Mutating an antibody Fv against an XRE family regulator

The surface this antibody covered was a stretch of helices and loops on an XRE family transcriptional regulator from Actinomycetes, where charged side chains lay among small hydrophobic ones. Every structure and outcome here came from computer prediction, and none from an experiment.

The target sequence: MTNHPAVEQVASEVRAAMARKRKTANDLASVLKMSPHTAGSRLNAKVPFNVVEIDVIARWLDVDPATLLPSMQALAPSSPAGAA

The starting Fv: VH: EVQLQQSGAELVKPGASVKLSCTASGFSITNSLIHWVKQRPEKGLEWIGRIFVFSGSIKYDPKFQDKATITADTSSNTAYLQLSSLTSEDTAVYYCAGVYNGGLSYWGQGTTLTVSS VL: DIQMTQSPASLSASVGETVTITCRASGNVDKHLAWYQQKQGKSPQLLVYNAKNLADGVPSRFSGSGSGTQYSLKINSLQPEDFGSYYCQHLLRAPNTFGGGTKLEIK

This is the structural model for those sequences.
């Protein structure tokens, strides 16, 4: 059983936006303040991005959040403790 | 079923303010982007602004920066558009719309605002 | 800010014809481009998102294409219900401006 197909769509849009700005997975890890392994799990759609992470990424890459959010159901819950 | 229900038609005098509402059902606005769009009679669509409700991030077209104020109330699942210092140029239909799949997929029915002395 | 230039402003065509409406962005919108149809007195309806994907329920005679700054909406075999106004919009970043619109009328 895999994640909802929209989780892969979000990850794919994040990877594409990063590529256009020549950003790496290590840059993502830095901006989200997480390990490279944890950031990699997001980028490979093993764990969904949450809305906090998407907001940060959209600002970082200067794109509207909608470009990264093809479906709102694809986001992980914005748990106060878990998101950080 | 996903719906955006807008408040009823408004007839207001020049110089007044009005606050239009847009209530979502079938989804939560908290993680949503809600857009506001103006259409004057016999004219095209003008983008006013949008709110990303979770973060409170609000963006406006510069033409509306001093005219419009977009807010939301998550407890009532409602977005608002306030228009100030109304003139006849503000006479229009105002739409709210929600983003899904890279476009404005859900539109309210529109609220007609008439500014007349 | 990115401005959308839509052409033609109006278009007269017969049922059965194929028409094309174009939209040019003043900067690269990277396929974050939507098309809407608006019938008289109604709310706009999404036709195409991300330049080429048809929204649910949209007939296959509609197609979107383009990349970068140049985008098109094509309507094959025009039907009576296709008359109305058409708008493009970019959604790359705010302001998410619309094109000026194309009014499609029956000849």
């Amino acid at each position: 059983m895999t994640n909802h197909p929209a989780v892969e769509q979000v990850a794919s849009e994040v990877r594409a936006a990063m590529a256009r700005k020549r950003k790496t997975a290590n840059d993502l890890a830095s901006v989200l303040k997480m390990s490279p392994h944890t950031a990699g799990s997001r980028l490979n759609a093993k764990v969904p991005f949450n809305v906090v992470e998407i907001d940060v990424i959209a600002r970082w890459l200067d794109v509207d959040p909608a470009t990264l959010l093809p479906s709102m159901q694809a986001l992980a819950p914005s748990s106060p403790a878990g998101a950080a | 079923e996903v719906q955006l229900q807008q408040s009823g038609a408004e007839l207001v005098k020049p110089g007044a303010s009005v606050k239009l509402s847009c209530t979502a059902s079938g989804f939560s606005i908290t993680n949503s982007l809600i857009h506001w769009v103006k259409q004057r009679p016999e004219k095209g669509l003008e983008w006013i602004g949008r709110i990303f409700v979770f973060s409170g991030s609000i963006k406006y077209d510069p033409k509306f920066q001093d005219k419009a104020t977009i807010t939301a109330d998550t407890s009532s699942n409602t977005a608002y558009l306030q228009l100030s210092s109304l003139t006849s140029e503000d006479t229009a239909v105002y739409y709210c719309a929600g983003v899904y799949n890279g476009g404005l997929s859900y539109w309210g029915q529109g609220t007609t605002l008439t500014v007349s002395s | 800010d990115i401005q959308m230039t839509q052409s033609p402003a109006s278009l007269s065509a017969s049922v059965g014809e194929t028409v094309t409406i174009t939209c040019r962005a003043s900067g690269n919108v990277d396929k974050h481009l939507a098309w809407y149809q608006q019938k008289q007195g109604k709310s706009p309806q999404l036709l195409v998102y991300n330049a080429k994907n048809l929204a649910d329920g949209v007939p296959s005679r509609f197609s979107g294409s383009g990349s970068g700054t140049q985008y098109s909406l094509k309507i094959n075999s025009l039907q009576p219900e296709d008359f109305g106004s058409y708008y493009c919009q970019h959604l790359l970043r705010a302001p998410n401006t619309f094109g000026g619109g194309t009014k499609l009328e029956i000849k």

HC and LC denote the antibody's heavy and light chains, each numbered sequentially rather than by an antibody convention. At the outset, HC F52 and F54 lay against a hydrophobic patch formed by target V51, V52 and P65. HC R50 paired with target D64, and LC D30 with target R20. A script chose the mutations, and each variant was built on and compared with the current lead, the best design up to that point.

1. With HC N31D/LC L92R, predicted affinity fell. HC N31, in CDR-H1, had only grazed target M72 and L75, while LC L92, in CDR-L3, had made a backbone hydrogen bond with target D64. The variant had no reliable docked structure. Either new charge may have been unwelcome, but their effects could not be separated.

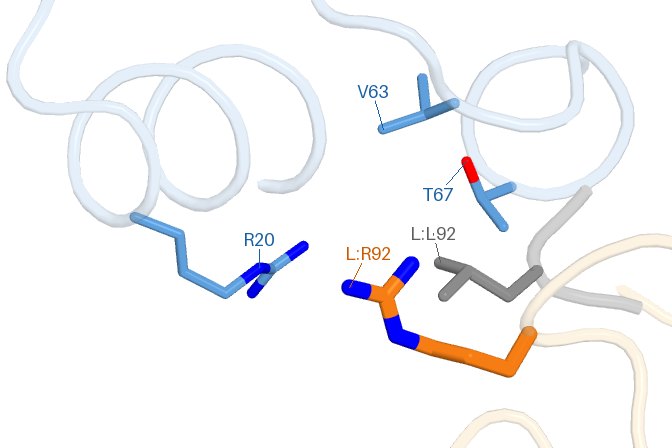
LC L92R beside target R20, V63 and T67, with the old side chain gray, the new one orange and target residues blue. Dashes in these pictures mark polar contacts in a single prediction; the text goes by what most predictions agree on, which may be fewer bonds.

2. LC N96H raised predicted affinity. The asparagine in CDR-L3 had hardly reached target D64, whereas histidine packed against it and formed a hydrogen bond. The larger ring probably brought a donor within reach of the carboxylate. This variant became the current lead.

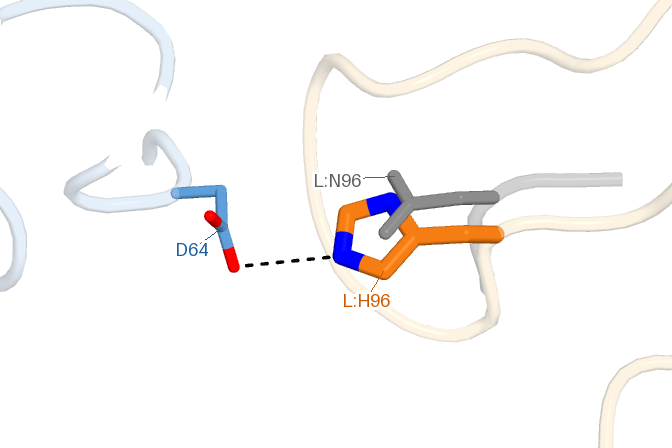
LC N96H beside target D64.

3. Predicted affinity dropped sharply with LC D30M/R93I. LC D30, in CDR-L1, had formed a salt bridge with target R20. LC R93 had formed another with target D62, while packing on D62 and V63. Hydrophobic replacements could supply neither charge pair, a likely reason that no convincing complex emerged.

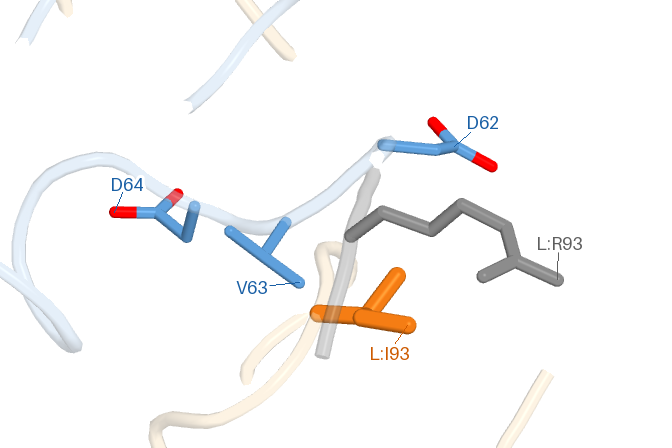
LC R93I with target D62, V63 and D64.

4. HC S57W/LC H32F brought a large rise in predicted affinity. The serine in CDR-H2 had made no lasting contact, but tryptophan spread across target A58, R59 and P65, a surface suited to a broad, flat ring. LC F32 rested on target T67, as histidine had. The Fv also shifted, so that HC L33 reached target P65, HC S55 hydrogen-bonded to target D55, and LC K31 paired with target E13. The tryptophan looked the likelier cause, though neither mutation was tested alone. Both were carried into the current lead.

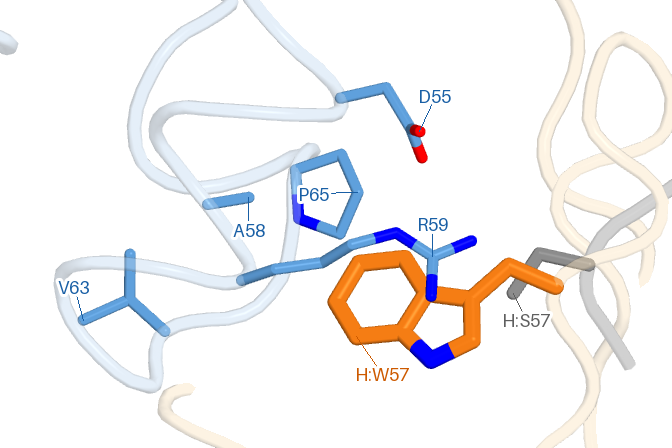
HC S57W among target D55, A58, R59, V63 and P65.

5. For HC R50M/W57L, predicted affinity fell steeply. Methionine could not reproduce the salt bridge from HC R50 to target D64, and leucine offered less surface than tryptophan to target A58, R59 and P65. The complex could no longer be modelled with confidence, and either loss might have been responsible.

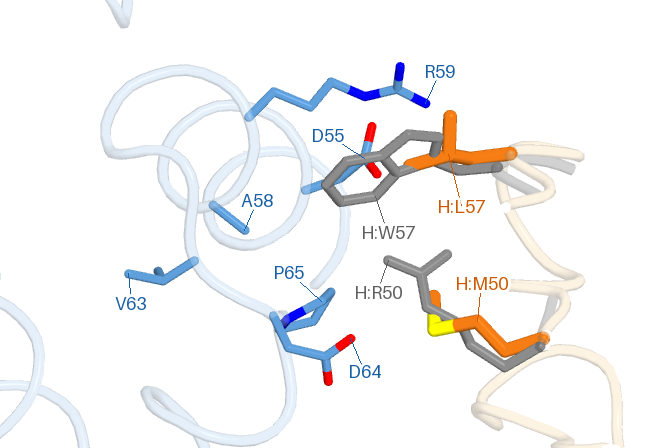
HC W57L and R50M, overlaid on the current lead's pose, with target D55, A58, R59, V63, D64 and P65.

6. LC F32Y lowered predicted affinity. The ring still packed on target T67, and its hydroxyl even added a hydrogen bond to target E13, while elsewhere HC Y100 lost its packing on target S71. The contacts gave no clear explanation. An extra hydrogen bond may not repay the cost of stripping water from its partners.

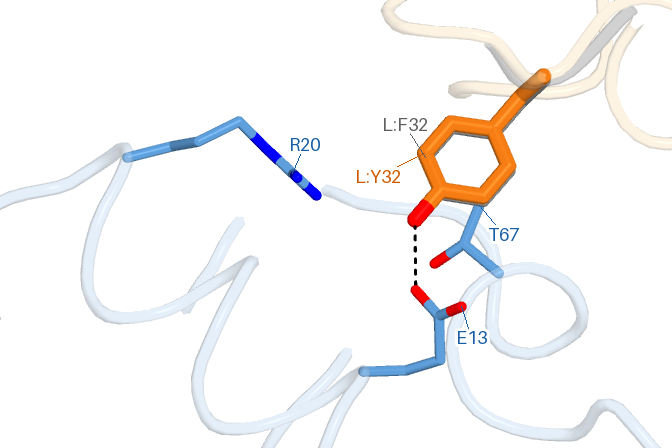
LC F32Y near target E13, R20 and T67.

7. Predicted affinity also fell with HC L33V. Leucine had reached from CDR-H1 to target P65 and A66, but valine held no consistent contact, and HC Y100 again came off target S71. Valine, one carbon shorter, apparently could not span the gap.

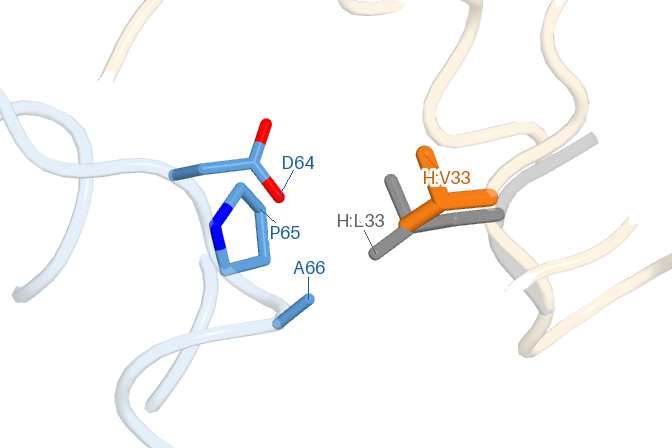
HC L33V facing target D64, P65 and A66.

8. HC F52L/LC F32P caused a large fall in predicted affinity. The HC ring had packed against target V51, D55 and P65, and the LC ring against target T67. With both gone, the Fv found no dependable position. Lost aromatic surface was a plausible cause, and proline may also have distorted CDR-L1.

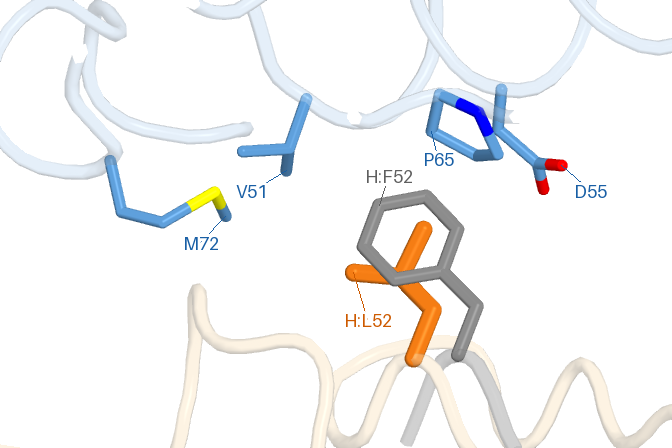
HC F52L with target V51, D55, P65 and M72.

9. HC S28D left predicted affinity essentially unchanged. This CDR-H1 serine had merely brushed A84, the target's last residue, and aspartate found no stable partner. The position seemed too peripheral for the charge to matter, and the current lead stayed in place.

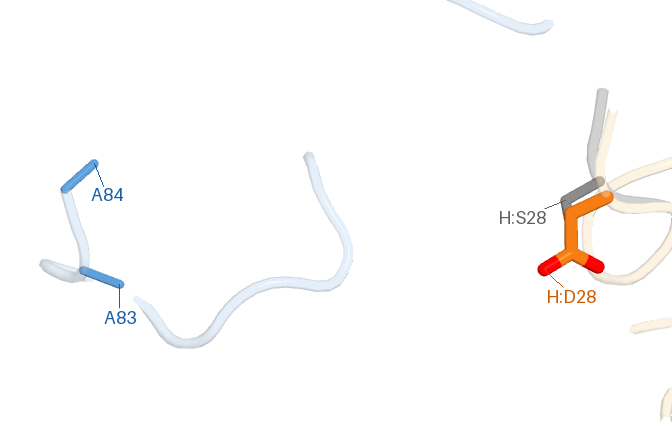
HC S28D near target A83 and A84.

10. With HC L33M/LC K31H, predicted affinity was much lower. Methionine preserved the packing on target P65 and A66, but histidine lost the salt bridge that lysine had made with target E13. That pointed toward the LC mutation, since histidine is shorter and mostly uncharged, although a cost from methionine could not be excluded.

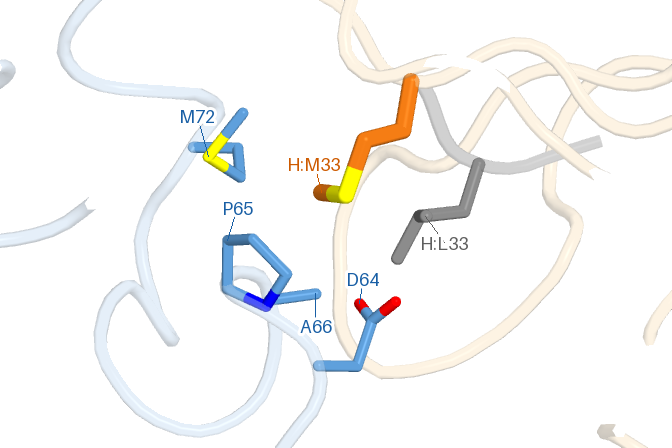
HC L33M with target D64, P65, A66 and M72.

11. Predicted affinity held about level with HC S32K/Y100Q, and the pair was not kept. HC K32 only skimmed target M72 and Q73, much as serine had skimmed M72. In CDR-H3, glutamine gave up tyrosine's packing on target S71 but retained the backbone hydrogen bond to target M72. That bond needs no particular side chain, which may explain the tolerance.

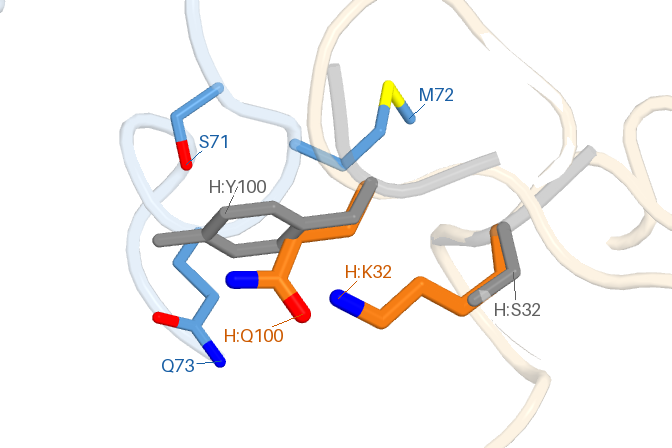
HC Y100Q and S32K beside target S71, M72 and Q73.

12. HC F52I/LC F32Y sent predicted affinity far down. The original rings had covered target V51, D55 and P65 on the HC side and target T67 on the LC side, and the variant gave no trustworthy complex. LC F32Y alone had done less harm, suggesting that isoleucine was a poor substitute for the flat ring at HC 52.

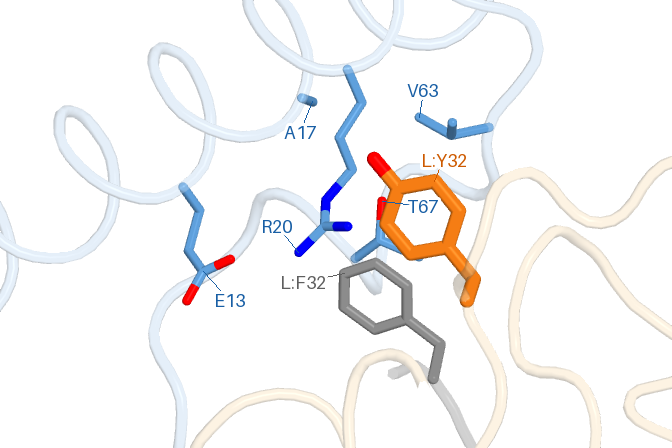
LC F32Y with target E13, A17, R20, V63 and T67.

13. A steep fall in predicted affinity followed HC F54Y/W57A. Tyrosine added a hydroxyl to a ring that had lain on target V51 and V52, while alanine removed the ring covering target A58, R59 and P65. The docking became uncertain. As in variant 5, the tryptophan was lost alongside a second mutation, so its share remained unknown.

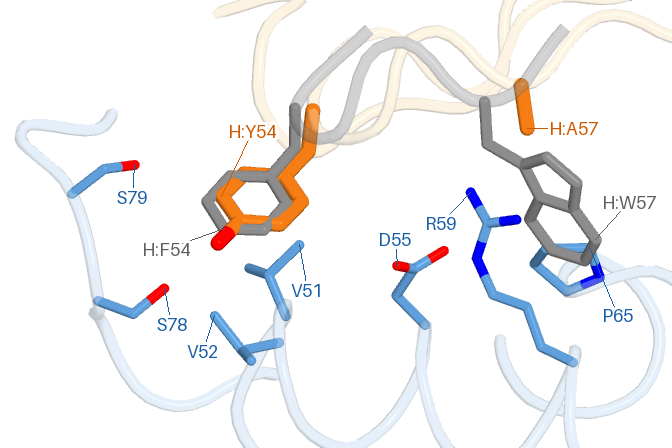
HC F54Y and W57A with target V51, V52, D55, R59, P65, S78 and S79.

14. With HC S28P/N31Y, predicted affinity rose. HC N31 had by now been packing on target V51, and tyrosine extended that contact to target L75, A76 and P77, all nonpolar partners suited to its ring. HC Y100 gained a hydrogen bond to target Q73, while HC F52 let go of target V51. Proline had no steady contact, so the tyrosine probably mattered more, though an effect on loop shape remained possible. This pair entered the current lead.

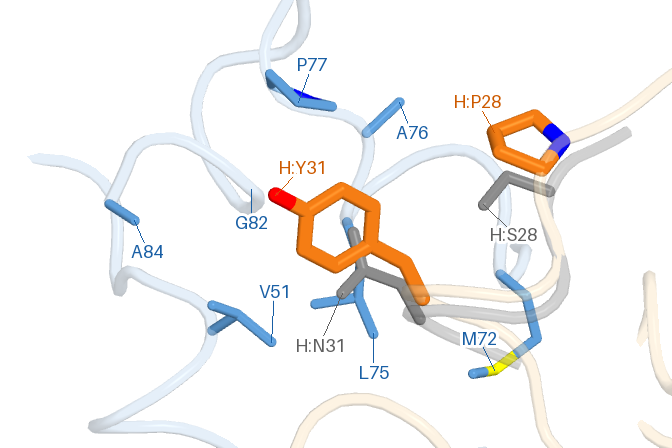
HC N31Y and S28P with target V51, M72, L75, A76, P77, G82 and A84.

15. HC S55P/N101L cut predicted affinity severely. HC S55 had hydrogen-bonded to target D55, and HC N101, in CDR-H3, had by then only light contact with target P70 and S71. No credible complex was obtained. Proline lacks a hydrogen-bond donor and may have bent CDR-H2, but the leucine could also have contributed.

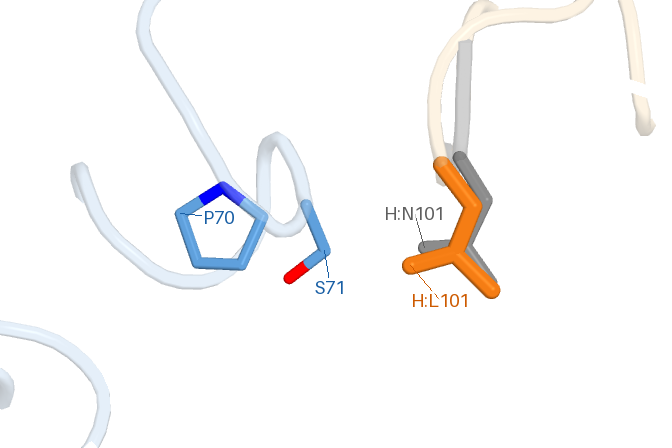
HC N101L, overlaid on the current lead's pose, with target P70 and S71.

The best design overall was variant 14, which carried HC S28P/N31Y/S57W and LC H32F/N96H. Its interface was modelled with confidence, and its predicted affinity was far above that of the starting Fv.

The final sequence: VH: EVQLQQSGAELVKPGASVKLSCTASGFPITYSLIHWVKQRPEKGLEWIGRIFVFSGWIKYDPKFQDKATITADTSSNTAYLQLSSLTSEDTAVYYCAGVYNGGLSYWGQGTTLTVSS VL: DIQMTQSPASLSASVGETVTITCRASGNVDKFLAWYQQKQGKSPQLLVYNAKNLADGVPSRFSGSGSGTQYSLKINSLQPEDFGSYYCQHLLRAPHTFGGGTKLEIK

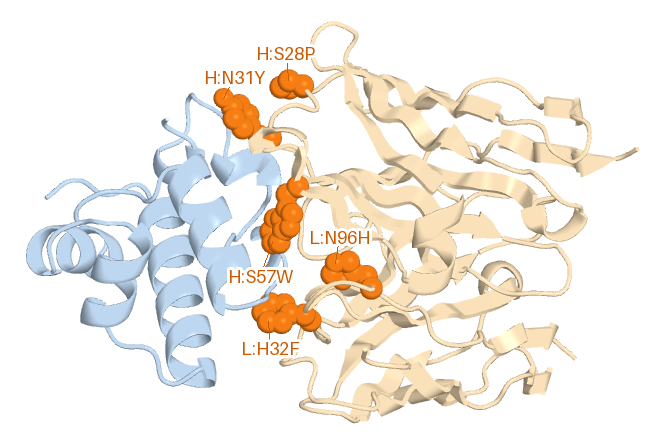
The whole final complex, with the target pale blue, the Fv pale orange and side chains that differ from the start as orange spheres.

For this target, the predictions favored broad aromatic packing from the heavy chain: Y31 on target V51 and L75 to P77, F52 on target D55, P65 and L75, F54 on target V51 and V52, and W57 on target A58, R59 and P65. They preferred leucine to valine at HC 33, against target P65 and A66, and phenylalanine to tyrosine at LC 32, against target T67.

They also favored matching the target's charges, with HC R50 and LC H96 at target D64, LC R93 at target D62, LC K31 at target E13, LC D30 at target R20, and the hydrogen bond from HC S55 to target D55. HC 28, 32 and 100 appeared more forgiving. The changes to avoid were shrinking the contacting rings, neutralizing the salt bridges and putting proline at contact positions, although most of that evidence came from paired mutations.